Binder variants against peptide-methionine (R)-S-oxide reductase

The target is peptide-methionine (R)-S-oxide reductase from Trichinella.

Target sequence: MDKDKDYKSALEKSDLKVSPQKVSRDQWKQILTPEQFNITRNAATEKPFSSKYCKVNEDGMYTCVCCGATLFNASTKFDSNCGWPSFFDAEESSVITRNDFSNNMVRTEVLCKACHAHLGHLFSDGPKPSGMRYCINGIALNFKPSSETQASAADDDHQSKN

Starting binder sequence: SPPPIDITLIRNPDGKIMVMVNESHPQPVNEEVKKSLKKNFGIEIDGLKLRIKDKDGKEVELKIDDEELAKKPVEVEKKDGTTIIIRLILP

Computed backbone of the complex, before any changes:
């Protein structure tokens, strides 16, 4: 099987025909790998430097591994030296944030707006123009190269909308 | 007994210091984070110096550029029986 479809989300690969918000926790556990489930649904953090996306520098879009929502443009990716994929901006309305009080510290958690997958954390020590650093678990992401985005947009923008 | 709490200091190549509590995404050590570290773990950070008191009230002072700390973490037992393990990652 051609791996160029690795950008397909767990929901898209499954036979489930429900919106991301209606997928139950047990259904997520069935369609996600154990590692994906632990990161995105239990808010675990992957080990540093373990993600293939730490070193990927190809044009395209990073999408939610769970539901396929477009989250980060590769153009906002930068080297943060902290061992996780880092972005200085997110796609408009693609994520939500909330306070995270775990480990007796206060951080800002980043979640996929569409399916509430835990993605990572947001800090204000990033580069221009935003000054922000989205520190994201690579296991929470798939990557859709620009060649697939342009081709898919031309075919897709009108067939599956309702 | 409660599990140890890992406090990992990360010194970036640009000289900035980040902190990771247990296995979490590292956050920059700014003034707000320094206050939280002091309040919740009794850890004081001033420049490249880290100070913490053990269960006997003895002050342990560590340097966040010390290669020996990077090789071997320091364990500090607190009065409540909690062990804080202080680790350092250098660039």

Every structure and effect described here comes from computational prediction rather than measurement.

1. Q: Binder loop residue His25 rests against target Thr45, Trp84, Gly120, His121, Phe123 and Cys135, and hydrogen-bonds to His121, Asn137 and, through its backbone, Arg107. If His25 to Arg were the only change, would binding remain the same? A: No, it is predicted to fall sharply. The mutant cannot be placed reliably on the target, perhaps because long, charged arginine fits poorly where the compact ring sits. The starting design remains the parent sequence, which changes only when a mutant improves on it.

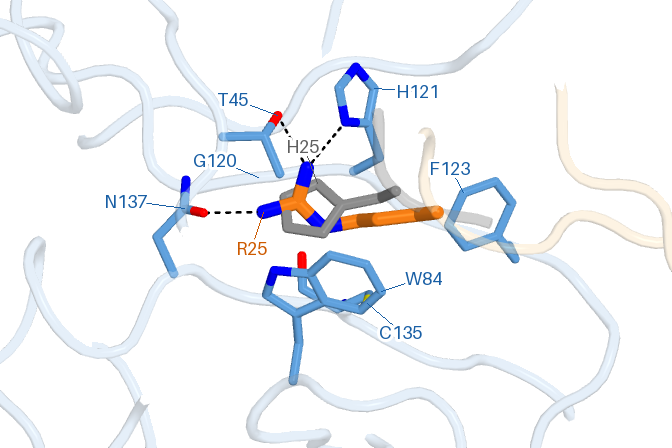
His25 to Arg, with the old side chain gray, the new one orange, and target residues including Trp84, His121 and Asn137 blue. Here and below, any dashes link polar atoms that lie close in one sampled model; a bond that most other predictions lack is treated as absent in the text.

2. Q: Binder loop residue Ser24 only grazes target Thr45, Trp84, Asn103 and Arg107. Can I order Ser24 to Asp without worrying about losing binding? A: Yes, predicted binding improves greatly. Asp24 forms a salt bridge with Arg107 and hydrogen bonds with Thr45 and Asn103, while binder Glu23 gains contact with target Pro48. The carboxylate probably supplies the charge and reach that serine lacks. Asp24 is carried forward.

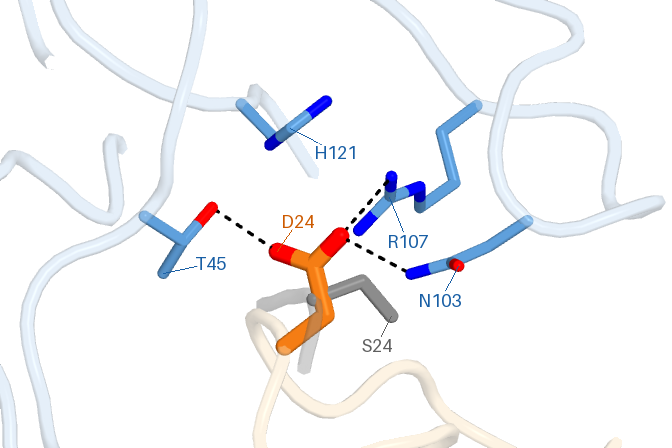
Ser24 to Asp, with target Thr45, Asn103, Arg107 and His121.

3. Q: Val33, in the binder's first helix, leans on target Met105. What verdict would you give Val33 to Thr? A: Favourable; predicted binding goes up. Thr33 hardly reaches Met105, but the backbone hydrogen bond from binder His25 to target Arg107, absent in the parent sequence, returns. The benefit may be indirect, since threonine's own contacts do not explain it. Thr33 joins Asp24 in the parent sequence.

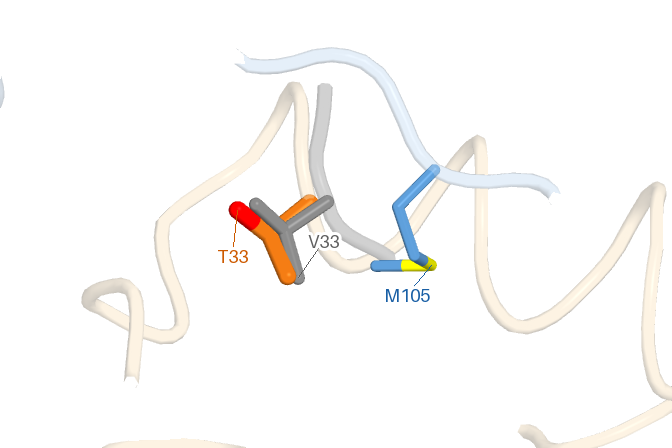
Val33 to Thr, with target Met105.

4. Q: Binder His25 lies against target Trp84 and its neighbours, hydrogen-bonding to Arg107, His121 and Asn137. What is the expected effect of His25 to Pro? A: It is expected to diminish binding severely. Proline still touches target Thr45, Trp84, Phe123 and Cys135 but makes none of those bonds, and binder Met20, Val21 and Asp24 also lose contacts. Nonpolar contact alone seems insufficient here.

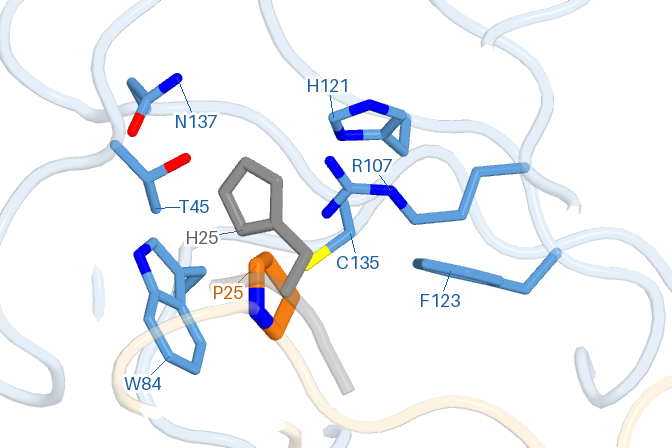
His25 to Pro, with target residues including Trp84, Arg107, His121 and Asn137.

5. Q: Binder loop residue Pro28 sits against target Phe123 and Asp125. How would Pro28 to His change the interaction? A: It would weaken it greatly, according to the prediction. Histidine adds hydrogen bonds to Asp125 but leaves Phe123, and binder Gln27 loses target Met105. The new bonds apparently cannot replace proline's fit against the aromatic ring, or its restraint on the loop.

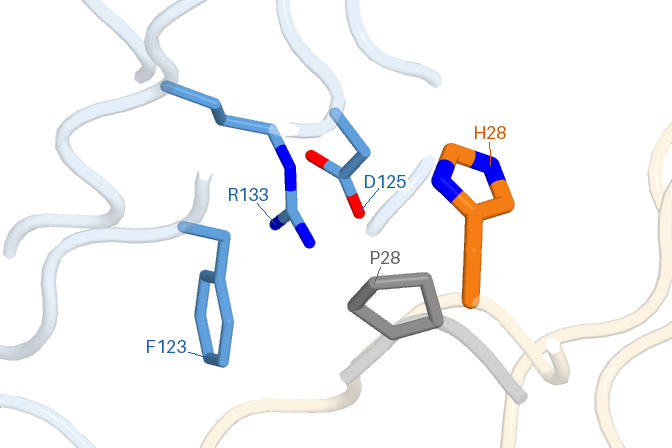
Pro28 to His, with target Phe123, Asp125 and Arg133.

6. Q: Binder Asp24 pairs with the charge of target Arg107 and hydrogen-bonds to Thr45 and Asn103. In what direction, if any, would Asp24 to Ser move binding? A: Steeply downward in the prediction. Serine again only brushes the target, and binder His25 loses its backbone bond to Arg107. This reversal suggests that aspartate remains important with Thr33 present.

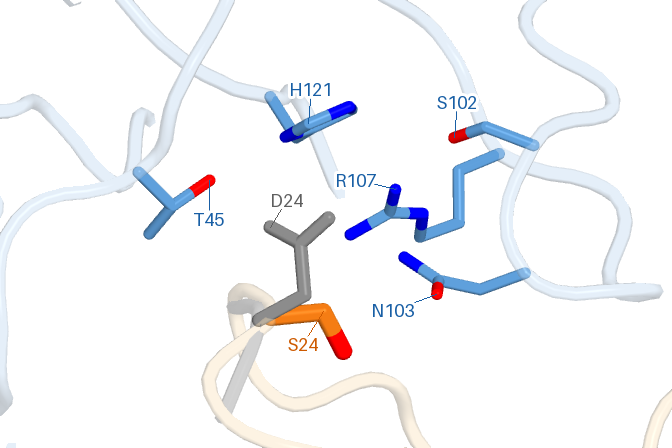
Asp24 to Ser, with target residues including Thr45, Asn103 and Arg107.

7. Q: Binder Asp24 occupies a polar site among target Thr45, Asn103 and Arg107. If Asp24 to Trp were the only difference from the parent sequence, would binding remain the same? A: No, a large decrease is predicted. No dependable bound arrangement emerges. Tryptophan removes the negative charge and is probably too bulky for the site.

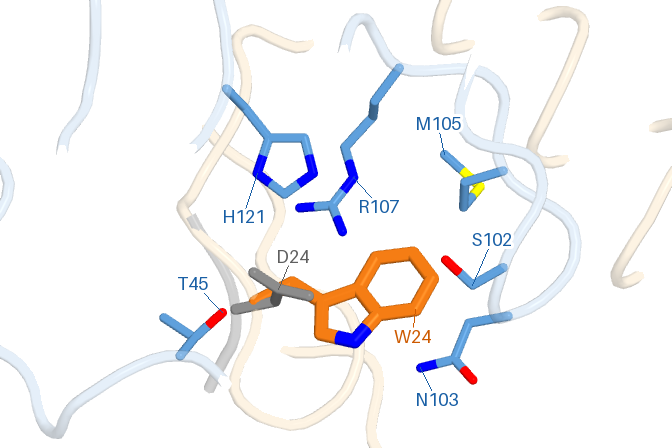
Asp24 to Trp, with target residues including Thr45, Asn103, Met105 and Arg107.

8. Q: Binder His25 touches target Trp84 and Phe123 while hydrogen-bonding to His121 and Asn137. Can I order His25 to Val without risking binding? A: No, predicted binding drops a long way. The mutant's position on the target is uncertain, so its contacts cannot be read. Short, branched valine presumably provides neither the ring's shape nor its polar interactions.

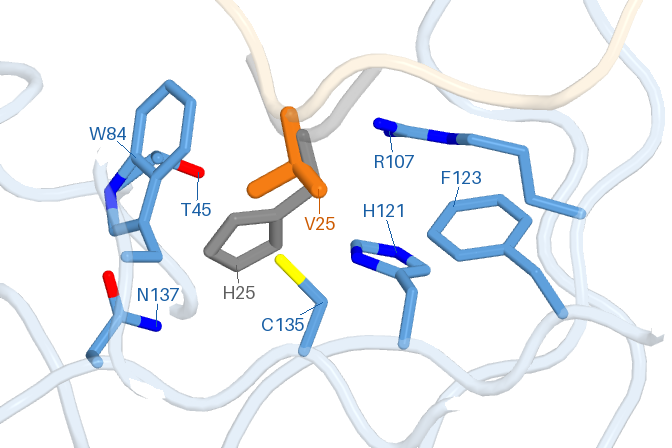
His25 to Val, with target residues including Trp84, His121, Phe123 and Asn137.

9. Q: Phe41, in the binder's first helix, presses against target Asn104 and Met105. What is the verdict on Phe41 to Ala? A: Unfavourable; computed binding goes down. Alanine makes no lasting contact, and hydrogen bonds from binder His25 to target Arg107 and from binder Gln27 to target Val106 disappear. The large ring may help seat both the helix and the loop.

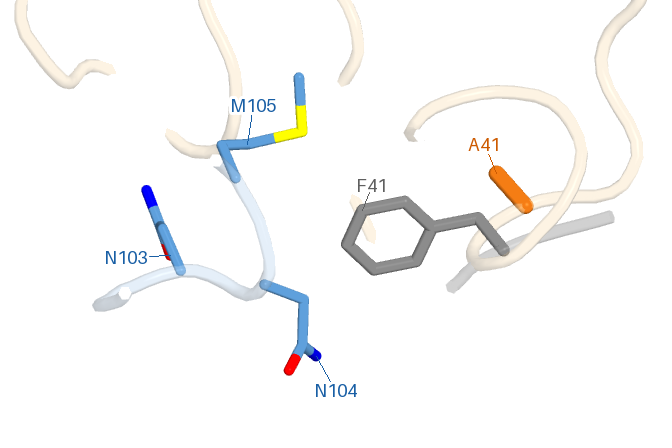
Phe41 to Ala, with target Asn103, Asn104 and Met105.

10. Q: Binder Pro28 contacts target Phe123 and the acidic Asp125. Briefly, what effect is expected from Pro28 to Lys? A: Binding is expected to diminish greatly. Lysine touches Asp125 and makes a backbone hydrogen bond to it, but forms no salt bridge and loses Phe123. Binder Gln27 also lets go of target Met105 and Val106. As with histidine, proline's shape seems more valuable than a polar partner for Asp125.

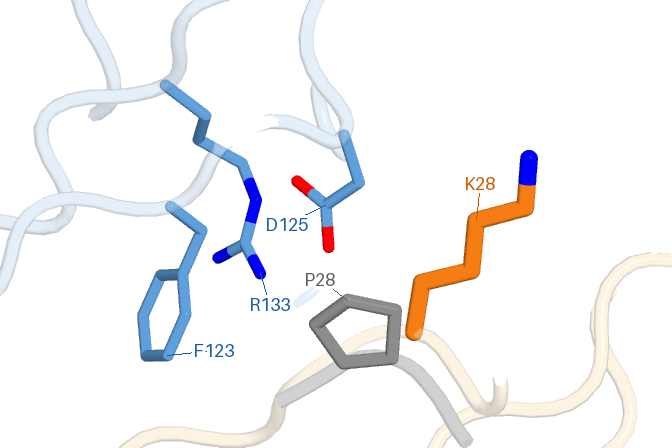
Pro28 to Lys, with target Phe123, Asp125 and Arg133.

11. Q: Asn40, in the binder's first helix, touches target Asn104 and hydrogen-bonds to its backbone. How would Asn40 to Tyr change the interaction? A: It is predicted to weaken it. Tyrosine keeps the contact without the hydrogen bond, and binder His25 loses its backbone bond to target Arg107. The short amide probably meets the target backbone at a distance tyrosine cannot match.

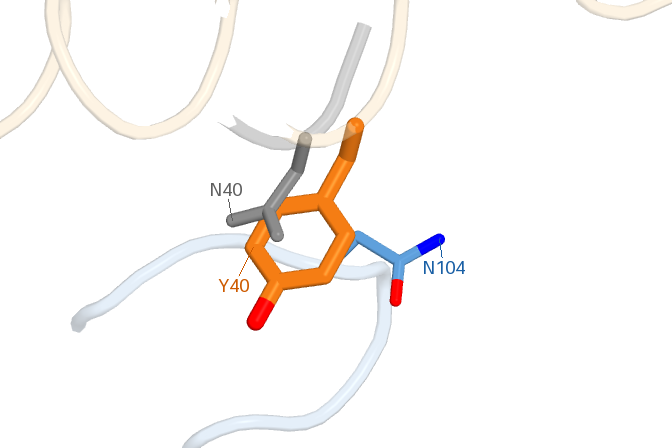
Asn40 to Tyr, with target Asn104.

12. Q: Binder His25 nestles among target Thr45, Trp84, Phe123 and Cys135, bonded to His121 and Asn137. Which way, if any, would His25 to Trp move binding? A: Far downward, as modelled. The prediction settles on no trustworthy complex. An aromatic ring alone appears inadequate, and the site probably needs histidine's size and arrangement of nitrogens.

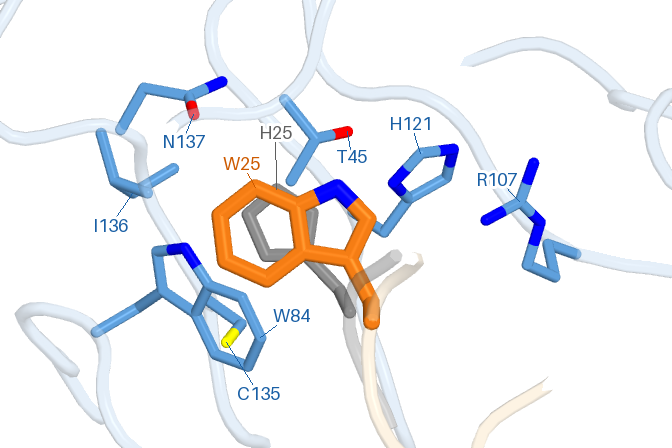
His25 to Trp, with target residues including Trp84, His121, Cys135 and Asn137.

13. Q: Binder loop residue Gln27 lies against target Met105, Arg107 and Phe123 and hydrogen-bonds to the Val106 backbone. If Gln27 to Pro were the only replacement, would binding remain the same? A: No, it is predicted to increase. Proline keeps only Met105 and Phe123. Binder Met20 gains target Pro48, binder Asp24 trades its hydrogen bond with target Asn103 for simple contact, and binder Leu37 leaves target Met105. Stiffening the loop between Pro26 and Pro28 may outweigh the losses. Pro27 is carried forward.

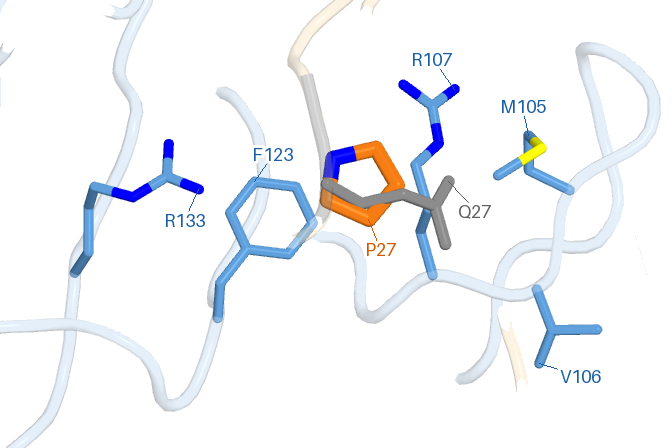
Gln27 to Pro, with target residues including Met105, Val106, Arg107 and Phe123.

14. Q: Binder Pro27 now rests on target Met105 and Phe123. Can I order Pro27 to Phe without losing binding? A: No, a large drop is predicted. Phenylalanine reaches the same partners, but binder Val21, Asp24 and Glu32 lose contact with target Met105, Asn103 and Val106, respectively. Extra bulk or a looser backbone may displace the surrounding interface.

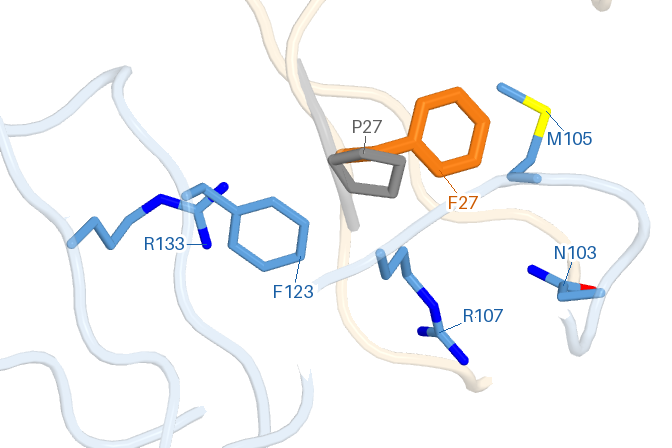
Pro27 to Phe, with target residues including Asn103, Met105 and Phe123.

15. Q: Lys16, in the binder's second strand, only skims target Asp125 and Gly126. What verdict would you give Lys16 to Met? A: Neutral; predicted binding is about flat. Methionine settles against Asp125, but a nonpolar contact with a charged residue at the edge of the interface probably adds little. The parent sequence keeps Lys16.

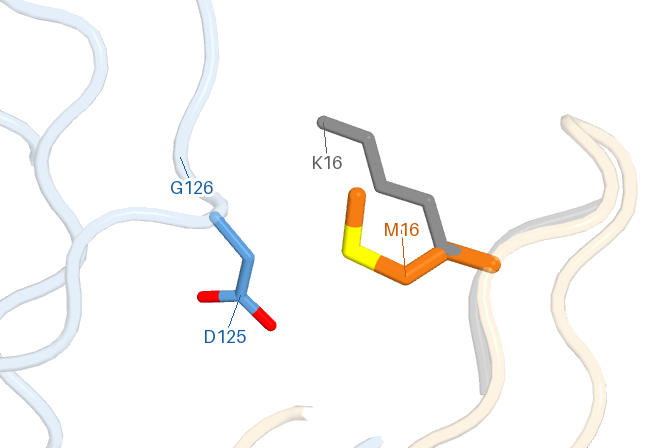
Lys16 to Met, with target Asp125 and Gly126.

16. Q: Binder Asp24 hydrogen-bonds to target Thr45, touches Asn103 and forms a salt bridge with Arg107. What is the expected effect of Asp24 to Thr? A: It is expected to diminish binding heavily. Threonine touches target Asn103 and Met105 but makes neither polar link. Binder Val21 also loses target Asn103, and binder Ser36 loses target Met105. Together with serine and tryptophan, this points to a need for the carboxylate.

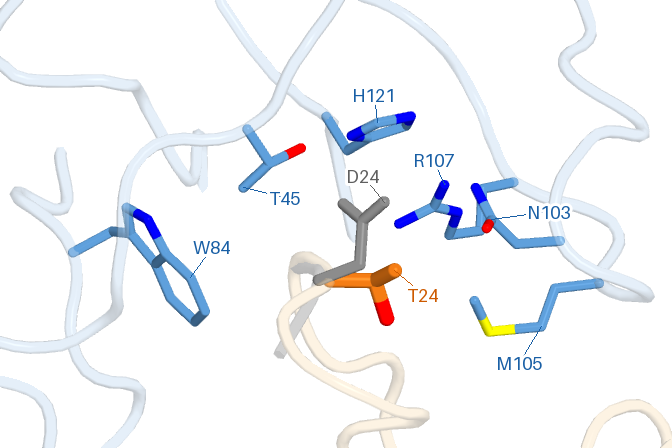
Asp24 to Thr, with target residues including Thr45, Asn103, Met105 and Arg107.

The best design overall combines Ser24 to Asp, Val33 to Thr and Gln27 to Pro. It is predicted to bind far better than the starting design, and its interface is modelled with confidence.

Final binder sequence: SPPPIDITLIRNPDGKIMVMVNEDHPPPVNEETKKSLKKNFGIEIDGLKLRIKDKDGKEVELKIDDEELAKKPVEVEKKDGTTIIIRLILP

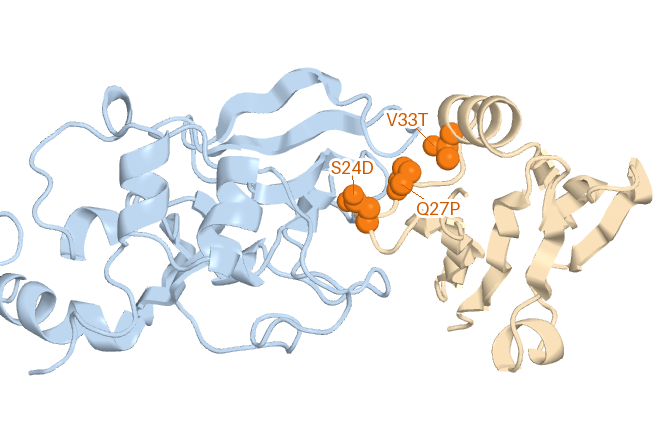
The final complex, with the target pale blue, the binder pale orange and the side chains that differ from the start as orange spheres.

The predictions favor an interface carried by binder loop positions 24 to 28. Position 24 calls for aspartate, whose small acidic side chain meets target Arg107 and Thr45. Position 25 calls for histidine, which fits against target Trp84 and Phe123 while hydrogen-bonding to His121 and Asn137. Compact, rigid prolines are preferred at 27 and 28, along target Met105 and Phe123.

In the binder's helix, the predictions favor threonine over valine at 33, a short amide at 40 for the backbone of target Asn104, and a large nonpolar ring at 41. Strand position 16 accepts lysine or methionine. The replacements to avoid are those that remove the charge at 24, exchange the histidine at 25, put a bulky ring at 27 or 40, shrink 41, or give up Pro28 for a larger polar side chain.